# Mutating a nanobody against a Nautilia periplasmic protein

The starting design is a nanobody (VHH) that sits against a periplasmic protein from Nautilia, using all three CDR loops and part of its framework. All structures and binding effects here are computed, and none is measured.

Target sequence: MKKIFSLSILVIFAFAFNVNQTYTCETLGLSFKENNKTYNIPNNEKTKAQLQKTLKALYAVKIKPQDKSLVIYVDNKSDTLDFVKMVDNKVPLYKTKASDLFILTDPKSSQIGISIPAQKMIIYYQCK

Starting nanobody: EVQLVESGGGLVQAGGSLRLSCVASGIGYELPAAAWYRQPPGNERDWVATIIFTLKSYADSVKGRFTVSRDNAKNTLYLQMNSLEPEDTATYYCWDLINNIWGQGTLVTVSS

In silico complex, binder last:
């Protein structure tokens, strides 16, 4: 693969997310659309308390990537999302069986986006 | 320049209801993420309720009695207060979470 170009242990370093490893993800902020405008609320010292109050268990989540799926943990409950496709040739997209929640993973930044279509909202996270 | 103006405060008997409004002004300004706070006499400002787009959250002391909502056509945030208690007596403030702008407040007095 072209993205496995110089590292002898590319399975470990070439991918932001290792299979079967659990990552802790904390919100970077959220975006939503209203009246054809996109609004962004970053997570910073001014907004943190309000994001915690409104996102509740979604303020921080855990993920565990698998071969063709992704497990998400929210408040110690889990759901398995199926791989759908690569977006823009770079970003894996996953969805729940009910298609009520989608997750985009970005292997280069160790970030994820959780899309909640019914809410027209995306929550962004930094994982470690 | 954005202004937030609260209204709807006043004197009400315990068990009564009030609806507070927070009108946002400014060309192209919308209020999709905001909070209500209150400051009881002689006390610090306490959080009451938050609305971020469709997500709503309430302080335990007002849960089930207060409802926050938005009317996009009027660019107005509402706080519906039911089953009011004397402990709800405070100046109520609207806060724009995105732009960090506060209104001037509206006084609510709940008599026994």
């Amino acid at each position: 693969m072209k993205k496995i170009f110089s590292l002898s242990i590319l399975v470990i370093f070439a991918f932001a997310f290792n299979v079967n490893q659990t990552y802790t993800c904390e919100t970077l902020g959220l975006s939503f659309k209203e009246n054809n405008k996109t609004y962004n609320i970053p997570n910073n010292e001014k907004t943190k308390a309000q994001l915690q109050k409104t996102l509740k268990a979604l303020y921080a989540v855990k993920i565990k990537p698998q071969d063709k799926s992704l497990v998400i943990y929210v408040d110690n409950k889990s759901d398995t999302l199926d791989f759908v496709k690569m977006v823009d040739n770079k970003v894996p997209l996953y969805k729940t069986k009910a298609s009520d929640l989608f997750i985009l993973t970005d292997p280069k930044s160790s970030q994820i986006g959780i899309s909640i279509p019914a809410q027209k909202m995306i929550i962004y996270y930094q994982c470690k | 320049e954005v202004q937030l103006v609260e209204s709807g405060g006043g004197l009400v008997q315990a068990g009564g209801s009030l609806r507070l409004s927070c009108v946002a002004s400014g060309i192209g300004y919308e209020l999709p993420a905001a909070a209500w706070y209150r400051q009881p006499p002689g006390n610090e400002r306490d959080w009451v309720a938050t609305i971020i787009f469709t997500l709503k959250s309430y302080a335990d002391s007002v849960k089930g009695r207060f409802t926050v909502s938005r009317d996009n056509a009027k660019n107005t945030l509402y706080l519906q207060m039911n089953s009011l208690e004397p402990e709800d007596t405070a100046t109520y403030y609207c806060w724009d979470l995105i732009n960090n702008i506060w209104g001037q407040g509206t006084l609510v007095t709940v008599s026994s």

Numbering runs sequentially along each chain, without an antibody scheme. In CDR1, E30 and P32 lie against target Y39, with P32 also meeting target F32. In CDR2, I52, F53 and L55 cover a largely hydrophobic patch that includes target L30, F32, I41 and M121. CDR3 rests on target I41, K46, T47 and Q50. From the framework, Y37 hydrogen-bonds to target Q50 and R70 forms a salt bridge with target E34.

## Round 1: G28N/A35V/I52F

Binding is modelled for G28N/A35V/I52F, which hurts it badly. Binder G28 and A35 originally graze target K37 and Q50, respectively, while I52 nestles against target L30, I41 and T54. The variant cannot be placed reliably. Crowding is plausible, since all three side chains grow, but no single mutation can be blamed.

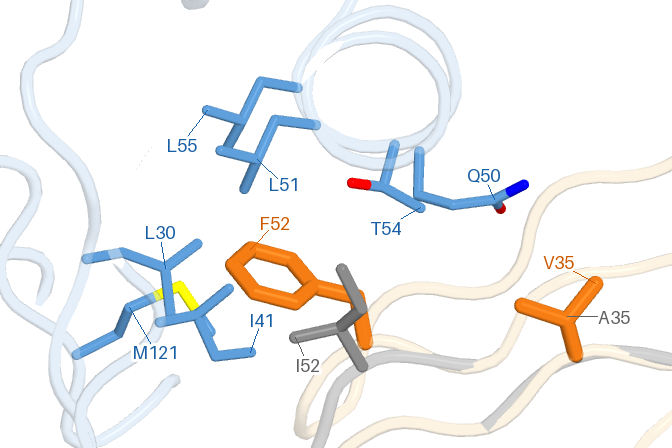
I52F and A35V overlaid on the earlier pose, with old side chains gray, new ones orange, and target residues, including L30, I41, Q50 and T54, blue. In every panel, a dashed line is a polar contact in that particular model; the description keeps to bonds found in a majority of the models.

## Round 2: G28D/L55V

The prediction is that G28D/L55V greatly weakens binding. Aspartate replaces a flexible CDR1 glycine near target K37, and valine shortens the CDR2 leucine that leans on target M121. No dependable pose emerges to show which matters.

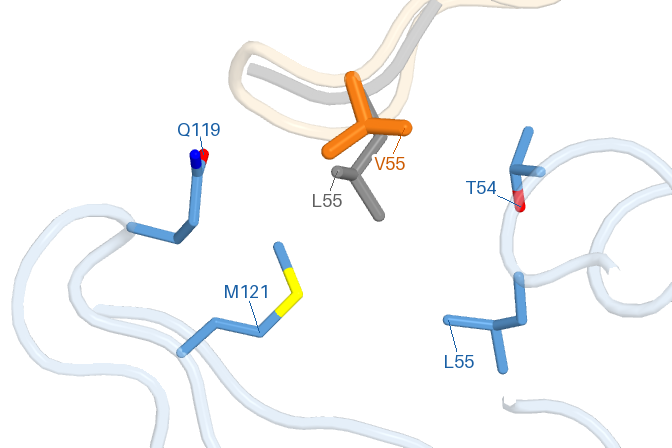
L55V overlaid on the earlier pose, near target T54, Q119 and M121.

## Round 3: F53L/L97R

Should F53L/L97R be adopted, the target is expected to be held far more weakly. Binder F53 spans target F32, K33, E34, K120 and M121, and binder L97 touches target T47 and Q50. The variant's position is uncertain, so lost ring surface and an awkwardly buried charge are only possible causes.

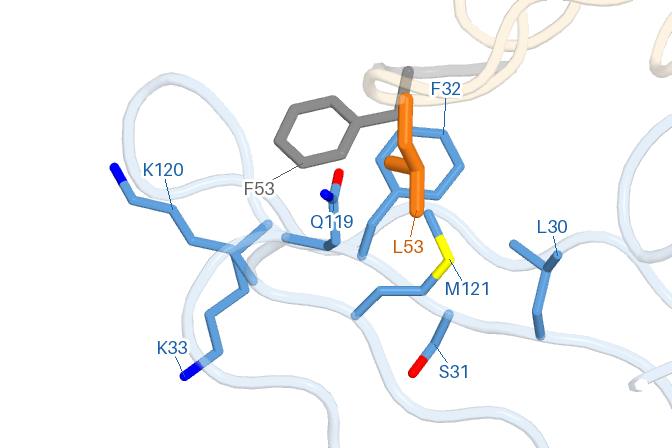
F53L overlaid on the earlier pose, near target F32, K33, K120 and M121.

## Round 4: P32F/L55F

Evaluating P32F/L55F gives a large loss in predicted binding. Bulky rings replace the binder's compact proline against target F32 and Y39 and its leucine against target M121. Either might be hard to accommodate, but there is no trustworthy pose to inspect. The starting design remains the running best.

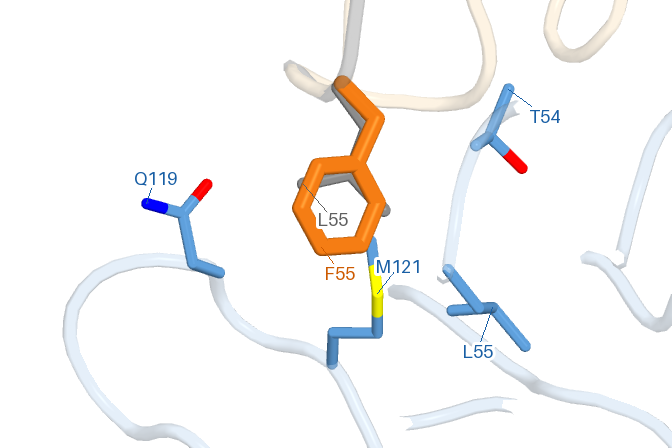
L55F overlaid on the earlier pose, near target T54, Q119 and M121.

## Round 5: P32A/F53R/L55F

The expectation is that P32A/F53R/L55F strengthens binding, and it becomes the running best. Binder A32 keeps the contacts with target F32 and Y39. Binder R53 still lies along target F32 and M121, and adds a salt bridge to target E34 and a hydrogen bond to the backbone of target Q119. Binder F55 reaches beyond target M121 to T54 and Q119.

Arginine seems suited to a greasy patch with an acidic rim, though the three mutations share the credit. Since L55F is tolerated here, P32F becomes the likelier culprit in round 4.

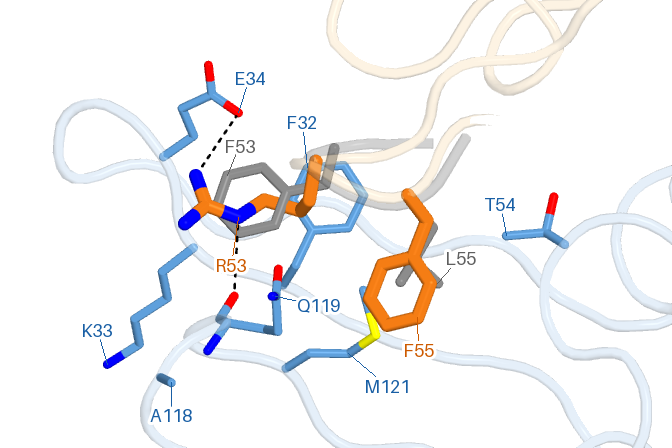
F53R and L55F among target F32, E34, T54, Q119 and M121.

## Round 6: N100Y

With N100Y, the target is predicted to be held more tightly, so the mutation is carried forward. The CDR3 asparagine only brushes target K46 in the running best. Tyrosine rests against target K46 and T47 and hydrogen-bonds to target N44. A broad ring with a polar tip probably reaches parts of this loop that asparagine cannot.

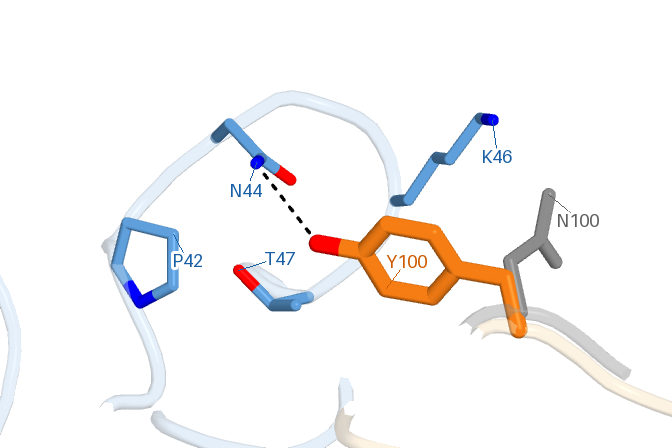
N100Y beside target P42, N44, K46 and T47.

## Round 7: Y100D

Binding is computed for Y100D, which hurts it. Aspartate forms a salt bridge with target K46 but gives up target N44 and T47, and CDR2 loses hydrogen bonds to target Q119 and T54. Charge pairs at a surface compete with water, and this one apparently does not repay those losses. Binder Y100 stays.

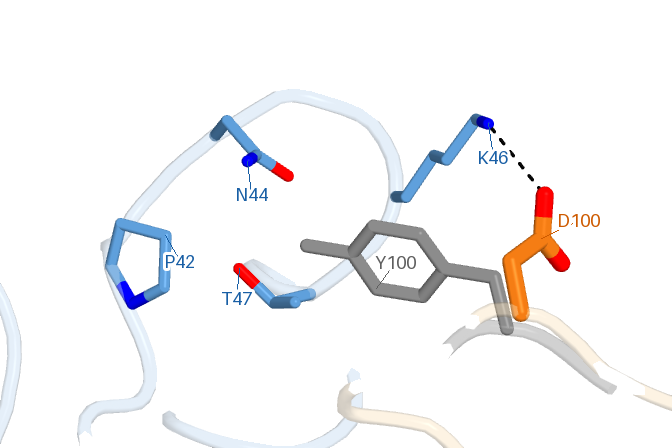
Y100D beside target P42, N44, K46 and T47.

## Round 8: E30H

The prediction is that E30H strengthens binding, and it joins the running best. The CDR1 glutamate hydrogen-bonds to target N35 and Y39. Histidine stays against Y39 but bonds to target E34, while framework N72 switches from target E34 to N35. Removing a negative charge near that acidic residue may be part of the benefit.

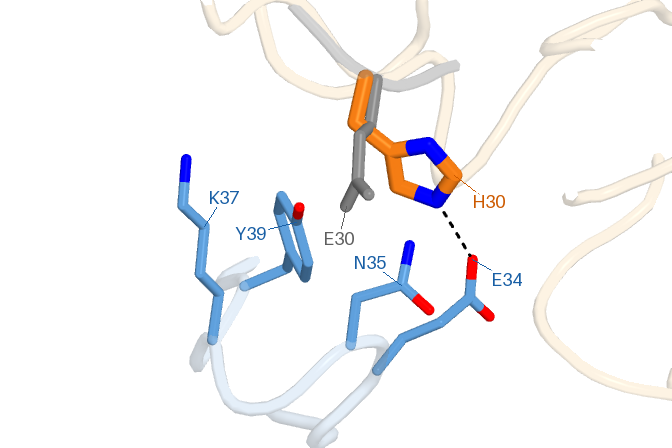
E30H among target E34, N35, K37 and Y39.

## Round 9: G28F

Should G28F be adopted, the modelled hold on the target becomes far weaker. Binder G28 scarcely reaches target K37, and phenylalanine finds no lasting partner, so contacts do not explain the drop. CDR1 may need a backbone shape that favors glycine, which would also fit rounds 1 and 2.

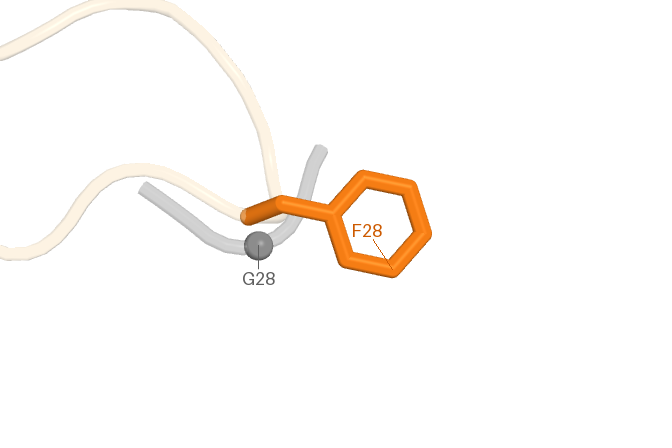
G28F, with no target residue close enough to be drawn.

## Round 10: R53A/F55Q/Y100P

Evaluating R53A/F55Q/Y100P shows a steep fall in predicted binding. Binder A53 keeps only target F32, losing the salt bridge. Binder Q55 trades target Q119 and M121 for a hydrogen bond to the backbone of target T54, and P100 retains only target K46. The binder's own T54 also lets go of target Q119. The damage probably reflects several of these losses together.

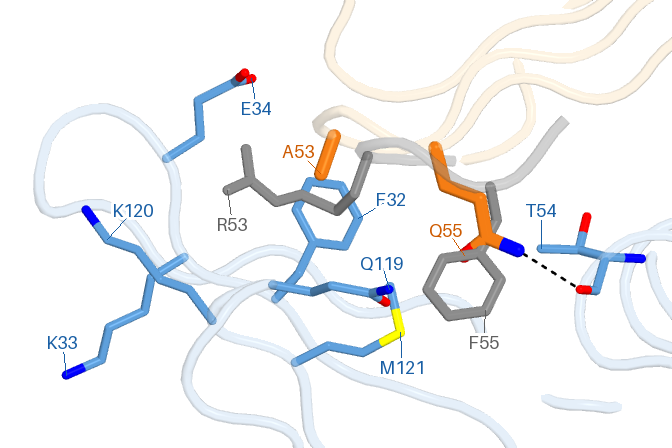
R53A and F55Q among target F32, E34, T54, Q119 and M121.

## Round 11: A32P/R53D/F55L

A32P/R53D/F55L is expected to weaken binding sharply. Binder positions 32 and 55 return to their starting residues, while aspartate replaces the arginine paired with target E34. Repulsion between the two acids is a reasonable suspicion, though no reliable pose supports it.

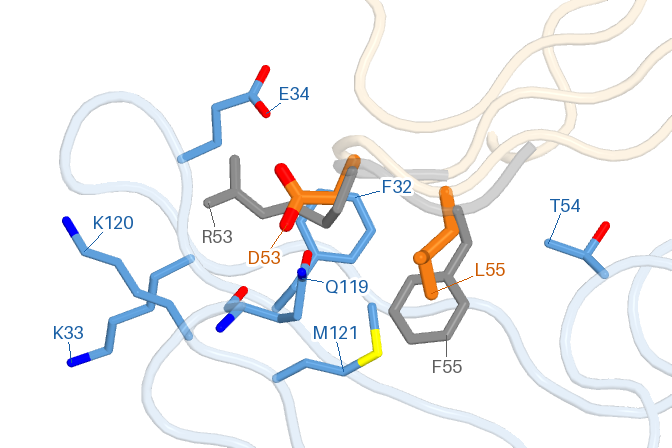
R53D and F55L overlaid on the earlier pose, near target F32, E34, Q119 and M121.

## Round 12: R53D/F55L

With R53D/F55L, the target is predicted to be held far more weakly. Again the nanobody has no settled placement, so the previous failure does not require A32P. The remaining pair reverses the charge facing target E34 and removes the ring on target Q119 and M121, and these effects remain unseparated.

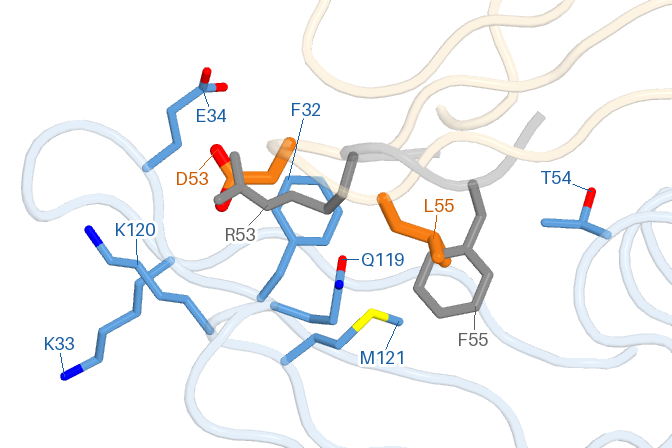
R53D and F55L with target F32, E34, Q119 and M121.

## Round 13: F55Y/I98V/Y100N

Binding is modelled for F55Y/I98V/Y100N, which hurts it greatly. Binder Y55 hydrogen-bonds to target T54 and Q119 but leaves target M121, as does binder R53. In CDR3, the shorter V98 keeps target Y39 but loses I41, and N100 merely skims target K46. The new polar contacts seem a poor exchange for packing in two loops.

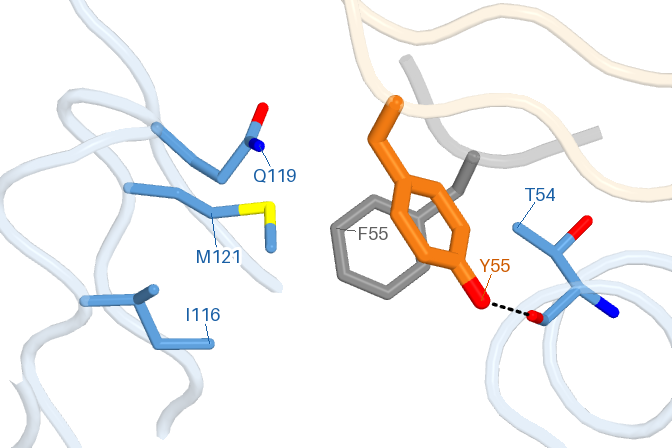
F55Y among target T54, I116, Q119 and M121.

## Round 14: A32D/K56A/L97G

The prediction is that A32D/K56A/L97G weakens binding severely. A32D puts charge where the binder meets target F32 and Y39, and L97G removes a side chain lying across target I41, T47 and Q50. Binder K56 has only a glancing contact, so the other two mutations look more suspect, but the variant yields no credible pose.

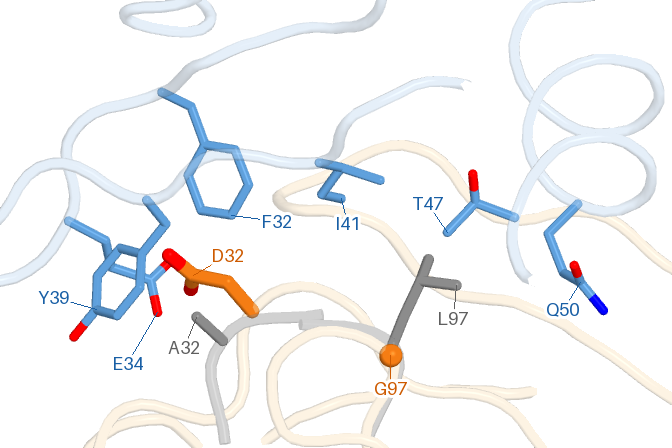
A32D and L97G overlaid on the earlier pose, near target F32, Y39, I41, T47 and Q50.

## Round 15: A33P/I52K

Should A33P/I52K be adopted, a far weaker hold is expected. Binder A33 touches target F32, and binder I52 sits among target F32, I41 and T54. Proline could distort CDR1, and lysine would bring charge into a mostly nonpolar site. Both are inferences, as the variant's placement is unresolved.

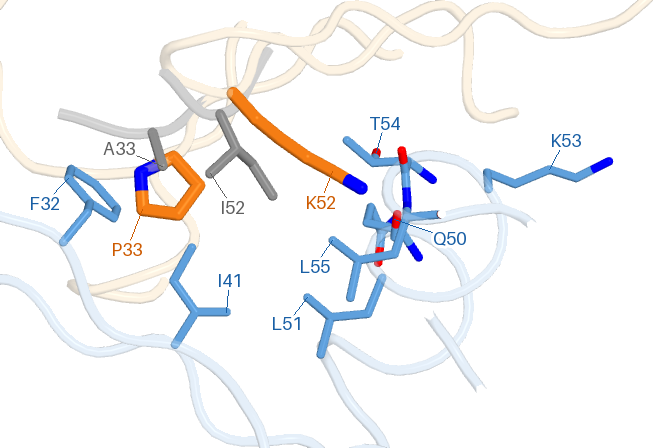
I52K and A33P overlaid on the earlier pose, near target F32, I41 and T54.

## Round 16: H30D/A32P/F55K

Evaluating H30D/A32P/F55K shows a loss in predicted binding. Binder D30 exchanges the bond to target E34 for a salt bridge with target K37 and a hydrogen bond to Y39. Binder P32 keeps alanine's partners. Binder K55 touches target T54 but leaves Q119 and M121, while binder R53 slips off M121 and sits near the like-charged target K120. The CDR2 losses may outweigh the new salt bridge.

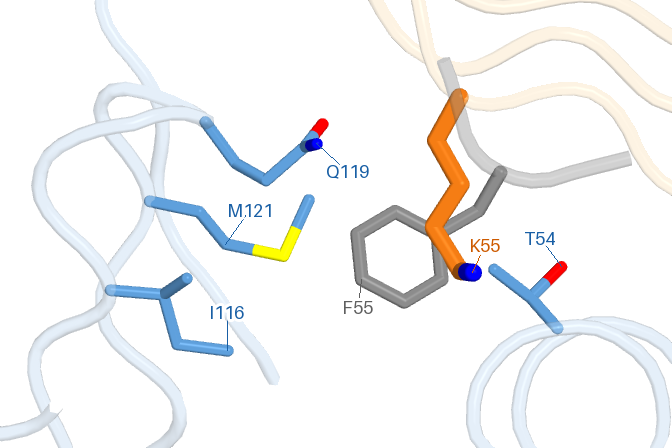
F55K among target T54, I116, Q119 and M121.

## Round 17: A35S/S57G

A35S/S57G is expected to strengthen binding, and both mutations enter the running best. Binder S35 just reaches target Q50, where alanine has no steady contact. Binder G57 gives up serine's hydrogen bond to target T54 and most of its contact with target K53 and T54.

The gains appear nearby: binder T50 and F55 settle onto target T54, and F55 also reaches target L58, although binder Y100 loses target T47. Glycine may let CDR2 fit the helix more closely, but neither mutation is tested alone.

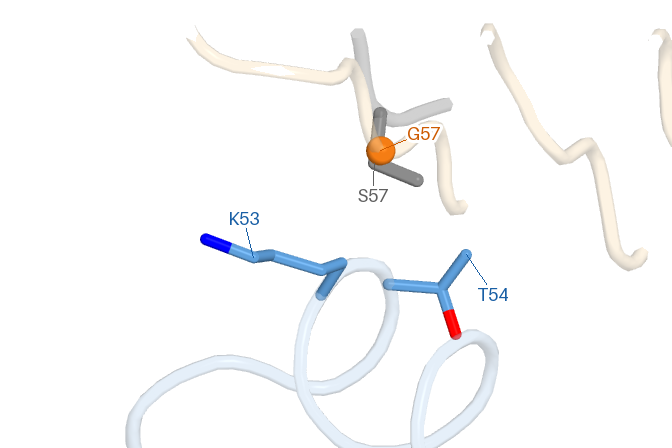
S57G beside target K53 and T54.

## Round 18: F55Y/K56E/Y100N

With F55Y/K56E/Y100N, the target is predicted to be held more weakly. Binder Y55 keeps target T54, Q119 and M121 but loses L58. Binder E56 remains marginal, forming no salt bridge with the nearby target lysines, and N100 loses the bond to target N44. Reversing round 6 probably accounts for some of the decline.

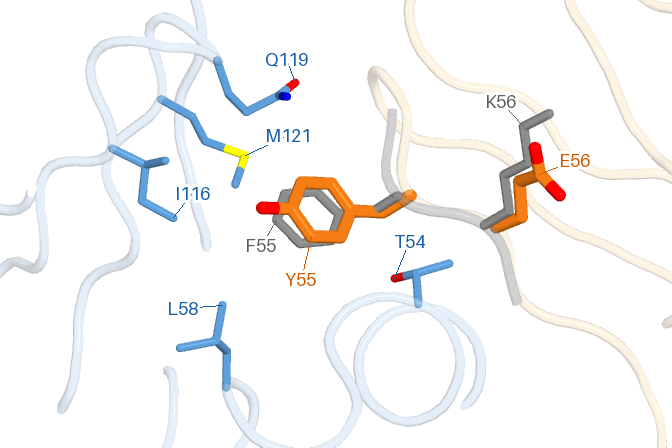
F55Y and K56E with target T54, L58, Q119 and M121.

## Round 19: H30R/T50R/R53F

Binding is computed for H30R/T50R/R53F, which hurts it badly. Binder H30 and R53, both partners of target E34, are replaced, and a long arginine takes the place of binder T50 against target Q50 and T54. Crowding at the helix and loss of the salt bridge are plausible causes, with no dependable pose to decide between them.

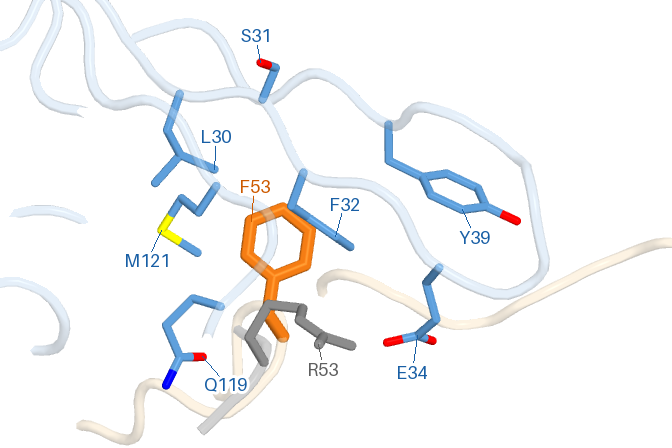
R53F overlaid on the earlier pose, near target F32, E34, Q119 and M121.

## The resulting design: E30H/P32A/A35S/F53R/L55F/S57G/N100Y

The overall best is the design from round 17, which also carries the mutations of rounds 5, 6 and 8. Its predicted binding is far better than the starting design's, and its interface is modelled with confidence.

Final nanobody: EVQLVESGGGLVQAGGSLRLSCVASGIGYHLAAASWYRQPPGNERDWVATIIRTFKGYADSVKGRFTVSRDNAKNTLYLQMNSLEPEDTATYYCWDLINYIWGQGTLVTVSS

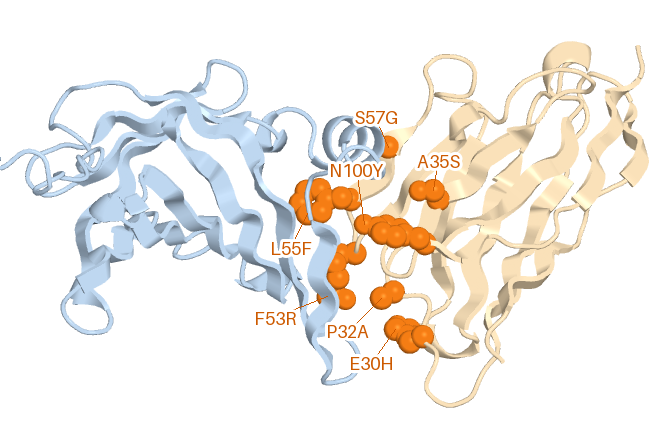
The whole final complex, with the target pale blue, the binder pale orange and side chains that differ from the start as orange spheres.

## What this target wants from a binder

The predictions favor nonpolar cover over target F32, Y39 and I41, supplied by a small residue at binder position 32 and by aliphatic I52, L97 and I98. Beside this patch, they favor arginine at binder position 53, which both packs against target M121 and pairs with target E34, and phenylalanine at 55, spanning target T54, L58, Q119 and M121.

Around the edges, the favored design meets target E34 with H30 and R70, target Q119 with its own T54, and target Q50 with Y37. Tyrosine is preferred at binder position 100, against target N44 and K46. Glycine is favored at binder position 28, and S35 and G57 are favored as a pair.

The predictions argue most directly against a bulky ring at binder position 28 and against aspartate or asparagine at 100. From combined mutations, and so less certainly, they also disfavor charge or bulk at 32, 50 and 52, an acid at 53, polar replacements at 55, and trimming 97 or 98. A new salt bridge or hydrogen bond is no assurance of better predicted binding when packing is lost along with it.